A phenylalanine sits in the middle of a loop in the DUF961 domain-containing protein from Collinsella, with two leucines just before it and a run rich in aspartates just after. This protein is the target, and the binder is a 112-residue nanobody. Every structure here is a model of the two together, and every outcome is predicted from such models rather than measured.

Target sequence: MAYKLDLNGHRFFLAGNSIAYEYDRATNQRTDKIEGVRFDVVDLQNGYEHLNVLVAGAPTLLFDPDNDEIPTGTEVVFTNLNARPYVGRNGRIAVTASADACRLANQQRGKE

Starting nanobody: EVQLVESGGGLVQAGGSLRLSCVASGIILSDFQTAWYRQPPGNERDWVATILRGNPYYADSVKGRFTVSRDNAKNTLYLQMNSLEPEDTATYYCWDGRNQIWGQGTLVTVSS

In silico complex, binder last:
């Protein structure tokens, strides 16, 4: 029976982003084919646990992982976020997550 | 003033070729990521090709037909389009990911 995590209303802070490559399952090797971007986010409503979200398609990074520091509290919003637990190769529970898009939330400085 | 200016669009028969140019002024094109997108008539803007830290990446629909490149001495991003199909008809936009700016676009029409 598949179980789906309900993340409606959750807020996420961006911790990192990187290019996602497709893997050849038979060889366990990364291919040269780009799958999209993985966003490493902190879930503010789940004990600040990290969630890794794949957005398939263009290799569009929000921050340069080699040269930029992501400001503390950089909030992102996903379109159609889907997260599911699964049993990993070692028999432990892991989470797989994907979304159709990721964008920076409103980043205005706030009231001064 | 900072801007990206695309050129090289036009009307071409199916099977033909065009070379698009995107010249940056007021900034140096990003060493991080630069890209071509396109917007077909009546549709959303789609990713076409990206140079990410000097490495080219392509949408599946254009692989083998399109080549993205850049000439840093001329501060110019190029898109060579071969074996054009009517489905390639769109306004093509240049994008610089460091400065997060778009060009105004150049129209490509591929007739059957």
């Amino acid at each position: 029976m598949a179980y789906k995590l309900d993340l409606n209303g959750h807020r996420f802070f961006l911790a990192g982003n990187s290019i996602a490559y497709e893997y050849d399952r038979a060889t366990n090797q990364r291919t040269d084919k780009i799958e999209g971007v993985r966003f490493d986010v902190v879930d503010l409503q789940n004990g600040y646990e990290h969630l890794n979200v794949l957005v398939a398609g263009a290799p569009t990074l929000l921050f340069d992982p080699d040269n930029d520091e992501i400001p503390t509290g950089t909030e992102v919003v996903f379109t159609n976020l889907n997260a599911r637990p699964y049993v990993g190769r070692n028999g432990r529970i892991a989470v797989t997550a994907s979304a159709d898009a990721c964008r920076l939330a409103n980043q205005q400085r706030g009231k001064e | 003033e900072v801007q990206l200016v695309e050129s090289g669009g036009g009307l071409v028969q199916a099977g033909g070729s065009l070379r698009l140019s995107c010249v940056a002024s007021g900034i140096i094109l990003s060493d991080f990521q630069t890209a071509w997108y396109r917007q077909p008539p009546g549709n959303e803007r789609d990713w076409v090709a990206t140079i990410l830290r000097g490495n080219p990446y392509y949408a599946d629909s254009v692989k083998g037909r399109f080549t993205v490149s850049r000439d840093n001495a001329k501060n110019t991003l190029y898109l060579q389009m071969n074996s054009l199909e009517p489905e390639d008809t769109a306004t093509y936009y240049c994008w610089d990911g460091r400065n997060q700016i778009w060009g105004q676009g150049t129209l490509v029409t591929v007739s059957s």

Numbering runs sequentially along each chain, without an antibody scheme. The target's loop spans A58 to D68, with that phenylalanine at F63. Each round makes two replacements in the incumbent, the best design so far, and they are carried forward only if the result scores above it.

Round 1 tries F32→R and Q33→K in the nanobody's CDR1. F32 lies against the target's L61, F63 and D64, while Q33 hydrogen-bonds to the backbone of L61. The predicted loss is large. The model cannot place the binder reliably, perhaps because two positive charges now face a largely nonpolar stretch.

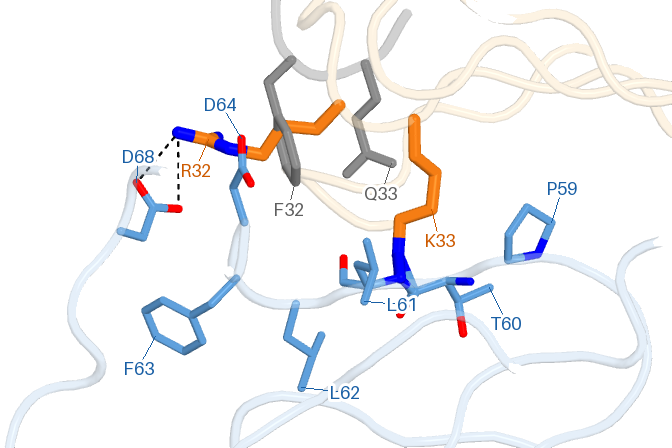
F32→R and Q33→K beside target residues P59 to D64 and D68, with old side chains gray, new ones orange and the target's blue. In every panel, a dashed line is a polar contact in that particular model; the text goes by what most predictions agree on, which may be fewer bonds.

Round 2 turns to CDR3 with G97→Y and R98→S. G97 has no steady contact, and R98 forms salt bridges with the target's D64 and D68. Computed binding goes up, and this design becomes the incumbent. Y97 rests on target F63, which binder F32 releases, and hydrogen-bonds to D68 and the backbone of D64. S98 holds nothing. The tyrosine, offering both a ring and a hydroxyl, plausibly outweighs the lost bridges.

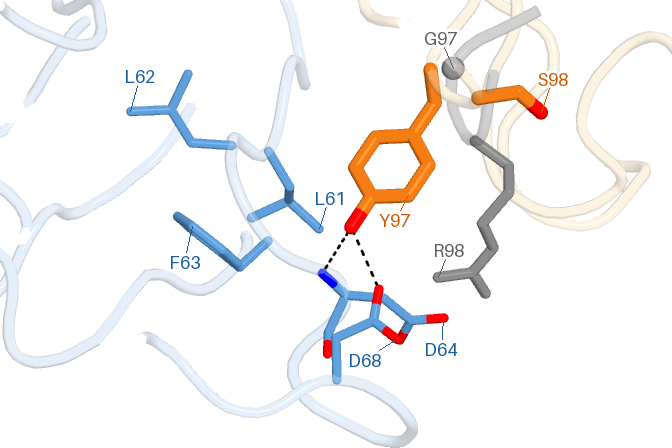
G97→Y and R98→S near the target's L61, L62, F63, D64 and D68.

Round 3 pairs Y57→H in CDR2 with Y97→L. Y57 leans on target I34, and Y97 has the contacts just described. The variant scores far below the incumbent. H57 still reaches I34, but L97 lies against L61 and L62 without the tyrosine's hydrogen bonds, making position 97 the likelier cause.

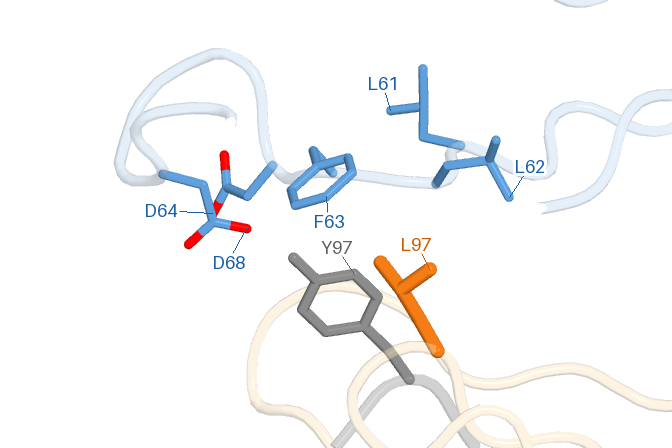
Y97→L with target residues L61 to D64 and D68.

In round 4, T50→S and Y57→Q alter CDR2 residues that touch the target's P59 and I34, respectively. Computed binding is about level, so the incumbent stays. S50 only grazes P59, Q57 keeps I34, and binder Q33 gains a hydrogen bond to the P59 backbone. Touching I34 apparently does not require a ring.

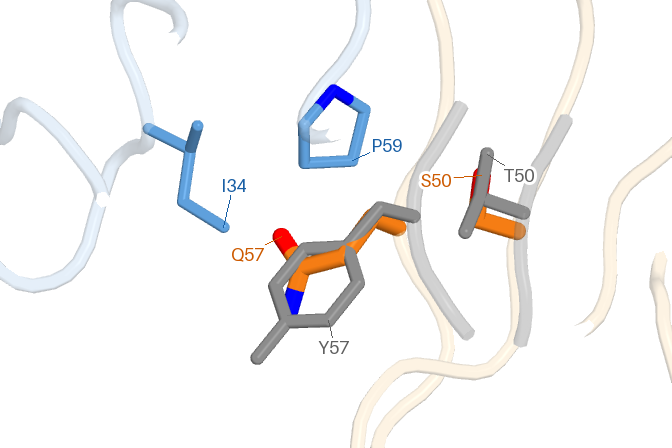
T50→S and Y57→Q beside target I34 and P59.

Round 5 combines R53→E with Y57→H. R53, in CDR2, bridges to the target's D64 and D66, and Y57 touches I34. This is expected to be a much weaker binder. No dependable complex emerges. Glutamate facing two aspartates suggests repulsion, although H57 has now appeared in two large losses and cannot be cleared.

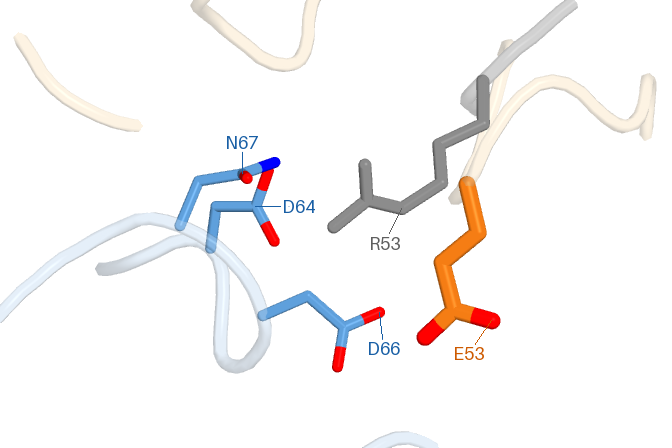
R53→E near target D64, D66 and N67.

Round 6 brings T50→D and Y97→W. The threonine contacts target P59, while the tyrosine covers F63 and bonds to D64 and D68. Computed binding goes down sharply, and the binder's placement becomes uncertain. A charge beside proline could be costly, as could a larger ring lacking the hydroxyl.

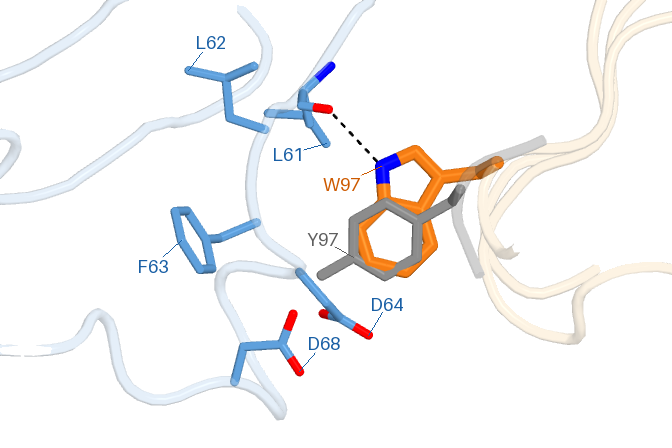
Y97→W alongside the target's L61 to D64 and D68.

Round 7 tests F32→N and Q33→A. In this incumbent, F32 touches target L61, D64 and P65, and Q33 touches T60 while bonding to the L61 backbone. A large predicted loss follows, with no trustworthy arrangement of the chains. Giving up an aromatic surface and a hydrogen-bonding amide together probably leaves CDR1 little to hold with.

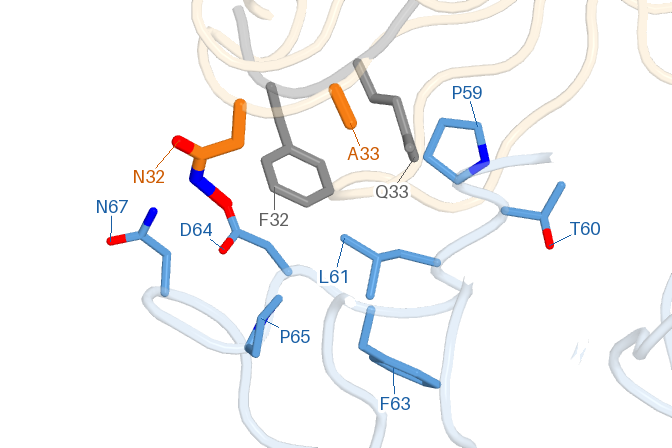
F32→N and Q33→A among target residues including T60, L61, D64 and P65.

Round 8 makes W95→F and N99→L in CDR3, where W95 rests against target T60 and N99 has no lasting partner. The design scores well below the incumbent. Neither new residue makes steady contact, and the binder moves, losing the hydrogen bond from its framework Y37 to T60 while F32 gains L62 and F63. The smaller ring may be too short to reach T60.

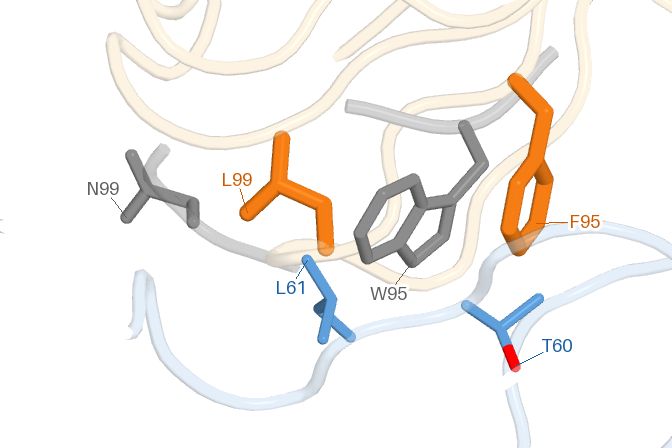
W95→F and N99→L with target T60 and L61.

Round 9 joins T50→L to Y97→W, again changing the residue on target P59 and the one on F63, D64 and D68. The prediction is a far weaker binder, which the model cannot dock with any certainty. Tryptophan is shared with round 6 and so falls under suspicion, but position 50 may equally reject both aspartate and leucine.

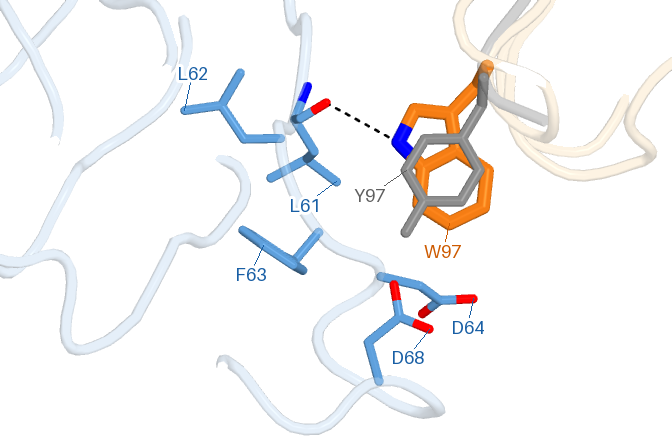
Y97→W in the vicinity of target L61, L62, F63, D64 and D68.

Round 10 introduces N55→K in CDR2 and Q100→D in CDR3. N55 has no steady contact, and Q100 hydrogen-bonds to the backbone of target L62. The result is a predicted gain and a new incumbent. K55 forms a salt bridge with target D66, and D100 forms one with R109. The binder settles differently, with F32 adding L62 and F63, while Y37 loses its bond to T60 and T50 leaves P59. Matching charges at two separate places probably helps, though their shares are unknown.

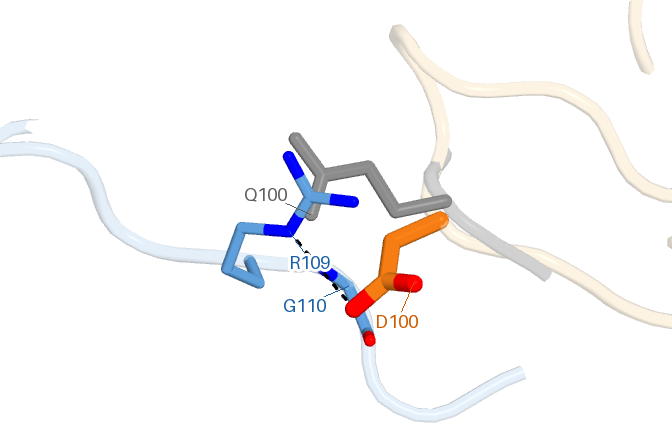
Q100→D beside target R109 and G110, with the old binder laid onto the new pose.

Round 11 applies S98→R and N99→R to two CDR3 residues that make no regular contact. Computed binding goes down. Neither arginine finds a partner, and the binder shifts so that F32 loses target L62 and F63. Extra positive charge near target R109 might be responsible, but no direct contact shows it.

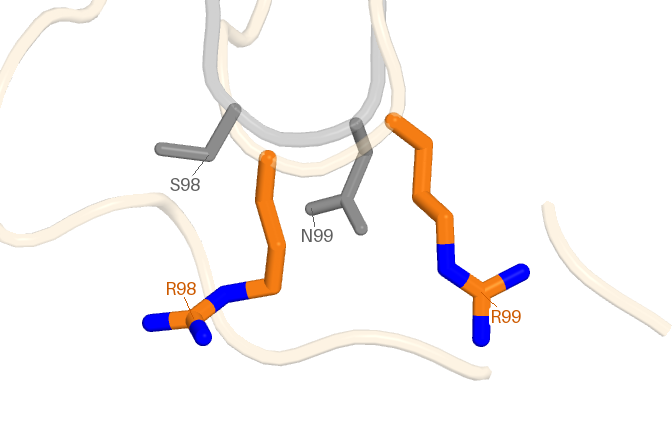
S98→R and N99→R, with the old binder laid onto the new pose and no target residue close enough to draw.

Round 12 takes Y57→L with S98→R. Y57 now touches target I19 and I34, whereas S98 touches nothing steadily. The variant scores about the same as the incumbent, which remains. L57 lies against I34 and P59, R98 stays free, and binder K55 loses its bridge to D66. Leucine seems an adequate neighbor for this nonpolar patch.

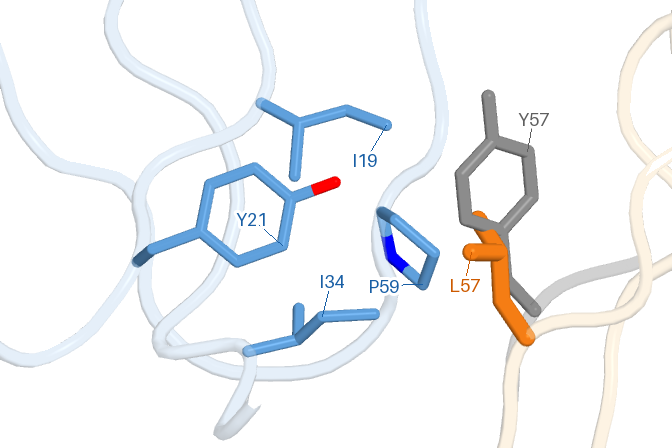
Y57→L among target I19, Y21, I34 and P59.

Round 13 tries D31→N in CDR1 and N99→R, both at positions without steady contacts. This one is expected to be a weaker binder. N31 stays unengaged, R99 brushes target R109 and G110, and the binder shifts, costing R53 its bridge to D68. With round 11, this suggests that arginine at 99 sits poorly near the target's own arginine.

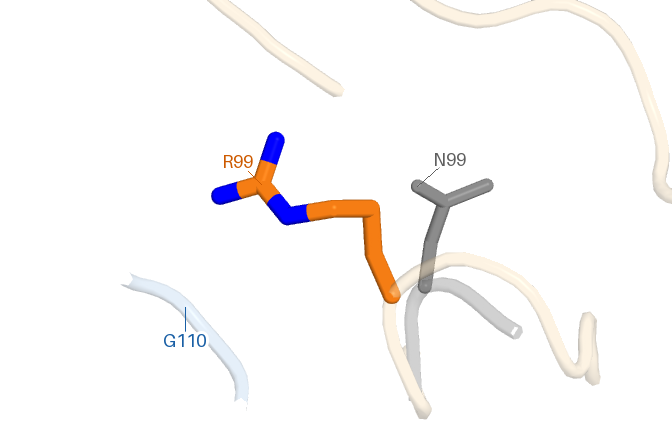
N99→R near target G110, with the old binder laid onto the new pose.

Round 14 makes Y58→E in CDR2 and Y97→G. Y58 just skims target I34. Y97 now lies against T60 and R109, with a backbone hydrogen bond to the latter. Computed binding goes down steeply. Neither new residue holds the target, and the repositioned binder loses the bridges from R53 to D68 and K55 to D66. The missing ring at 97 may have braced this arrangement.

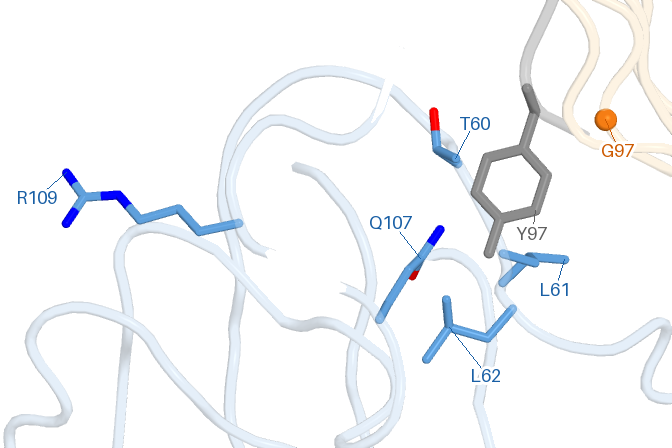
Y97→G with target T60, L61, L62, Q107 and R109.

Round 15 puts in Y57→E and Y97→K, replacing the tyrosine on target I19 and I34 and the one on T60 and R109. The pair scores far below the incumbent and yields no credible complex. Both look chemically mismatched, with an acid facing isoleucines and a lysine facing arginine.

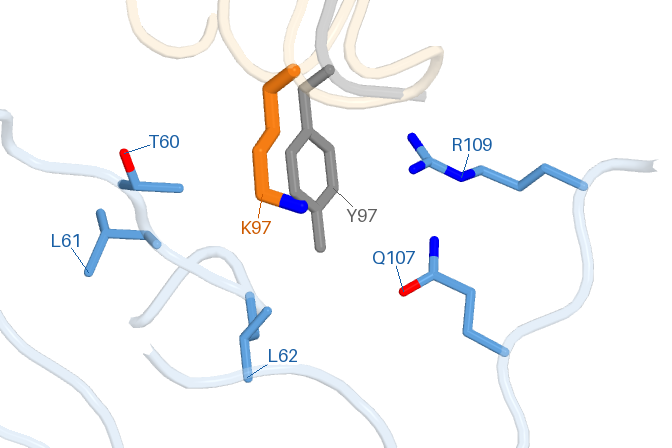
Y97→K near target T60 to L62, Q107 and R109.

Round 16 examines F32→I and W95→Y. F32 spans target L61 through D64, and W95 touches T60. There is a large predicted loss. Neither new side chain keeps a steady contact, and as the binder moves, R53 lets go of D64. Nonpolar character alone may not suffice at 32, and tyrosine, like phenylalanine, misses T60 from 95.

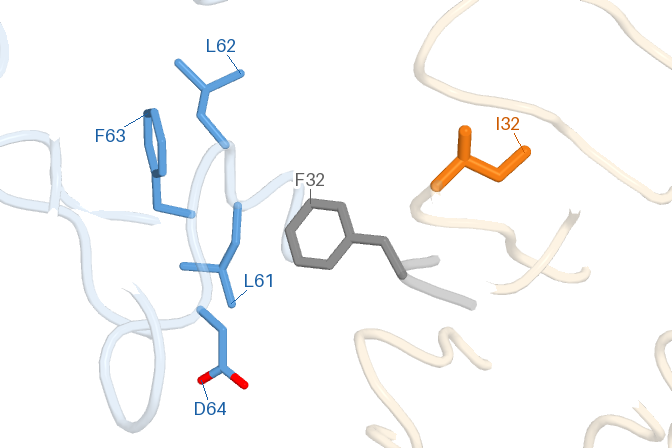
F32→I against the target's L61, L62, F63 and D64.

Round 17 couples F32→I with D100→H, changing the ring on target L61 to D64 and the salt bridge to R109. A much weaker binder is expected. Its position is unresolved in the model, plausibly because two separate anchors go at once.

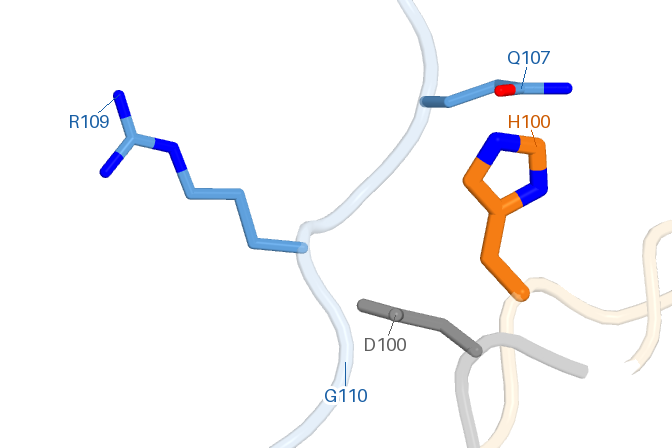
D100→H beside target Q107, R109 and G110.

Round 18 tests L52→F in CDR2 and D100→P. L52 touches target L61, and D100 pairs with R109. Computed binding falls a long way. F52 spreads over L61, F63 and D64, but binder F32 and R53 both lose D64, and P100 hardly reaches R109. The larger ring may crowd its neighbors, while proline cannot supply the charge.

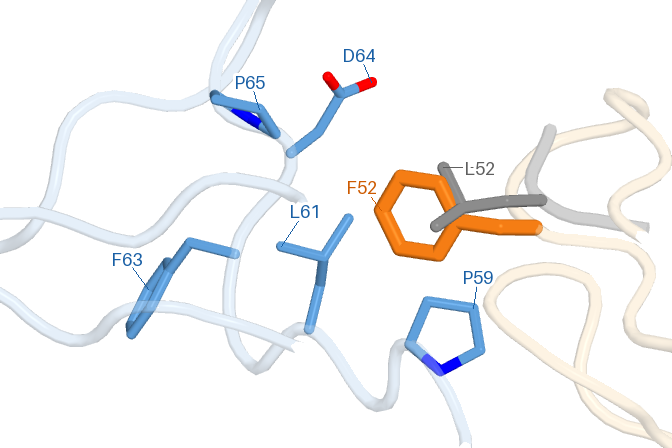
L52→F among target P59, L61, F63, D64 and P65.

Round 19 makes G54→D in CDR2 and S98→R, where neither old residue has a steady contact. The design scores above the incumbent and replaces it. D54 remains unengaged and R98 only grazes target Q107, so their own contacts do not explain the predicted gain. The effect may be indirect, since binder K55 gains a bridge to D64, Y97 a hydrogen bond to Q107, and Y37 a contact with A58.

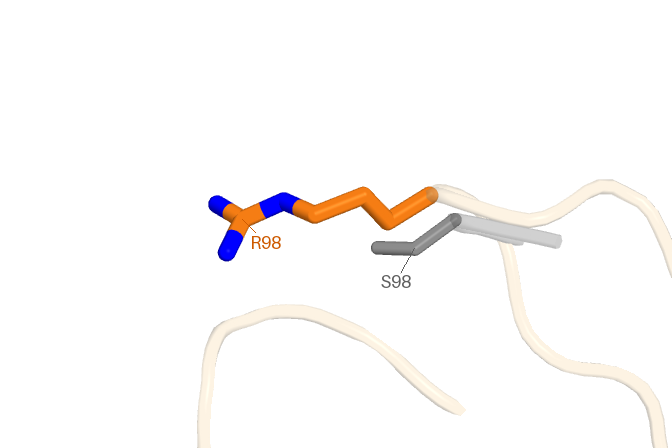
S98→R, with no target residue near enough to be drawn.

That design is the best overall, expected to be a far stronger binder than the start, and its interface is modeled with confidence. It carries G54→D, N55→K, G97→Y and Q100→D, with position 98 back to its original arginine.

Final nanobody: EVQLVESGGGLVQAGGSLRLSCVASGIILSDFQTAWYRQPPGNERDWVATILRDKPYYADSVKGRFTVSRDNAKNTLYLQMNSLEPEDTATYYCWDYRNDIWGQGTLVTVSS

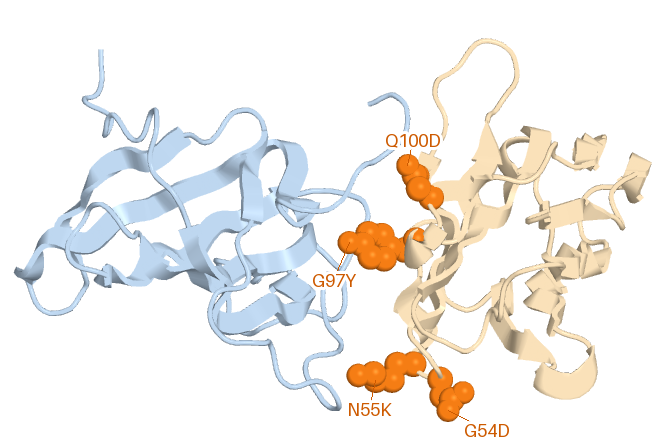
The whole final complex, target pale blue and binder pale orange, with side chains that differ from the start as orange spheres.

For this target, the predictions favor aromatic side chains along the nonpolar part of the loop, flanked by complementary charges. Binder F32 covers target L61 to D64, with Q33 bonding to the L61 backbone. Y97 meets target T60 and L62 and bonds to Q107. The acidic D64, D66 and D68 are best met by the binder's R53 and K55, and the basic R109 by D100. At the edge, framework Y37 and W47 rest on target A58, with W47 also on P59. Binder position 57, facing I34, appears to accept tyrosine, leucine or glutamine.

The predictions disfavor replacing F32 or Y97, shrinking W95, enlarging L52, putting an acid at 53 or an arginine at 99, and giving up the acid at 100. Because every replacement came with a partner, these preferences are inferences, best supported at 32 and 97, where several different replacements all accompany large predicted losses.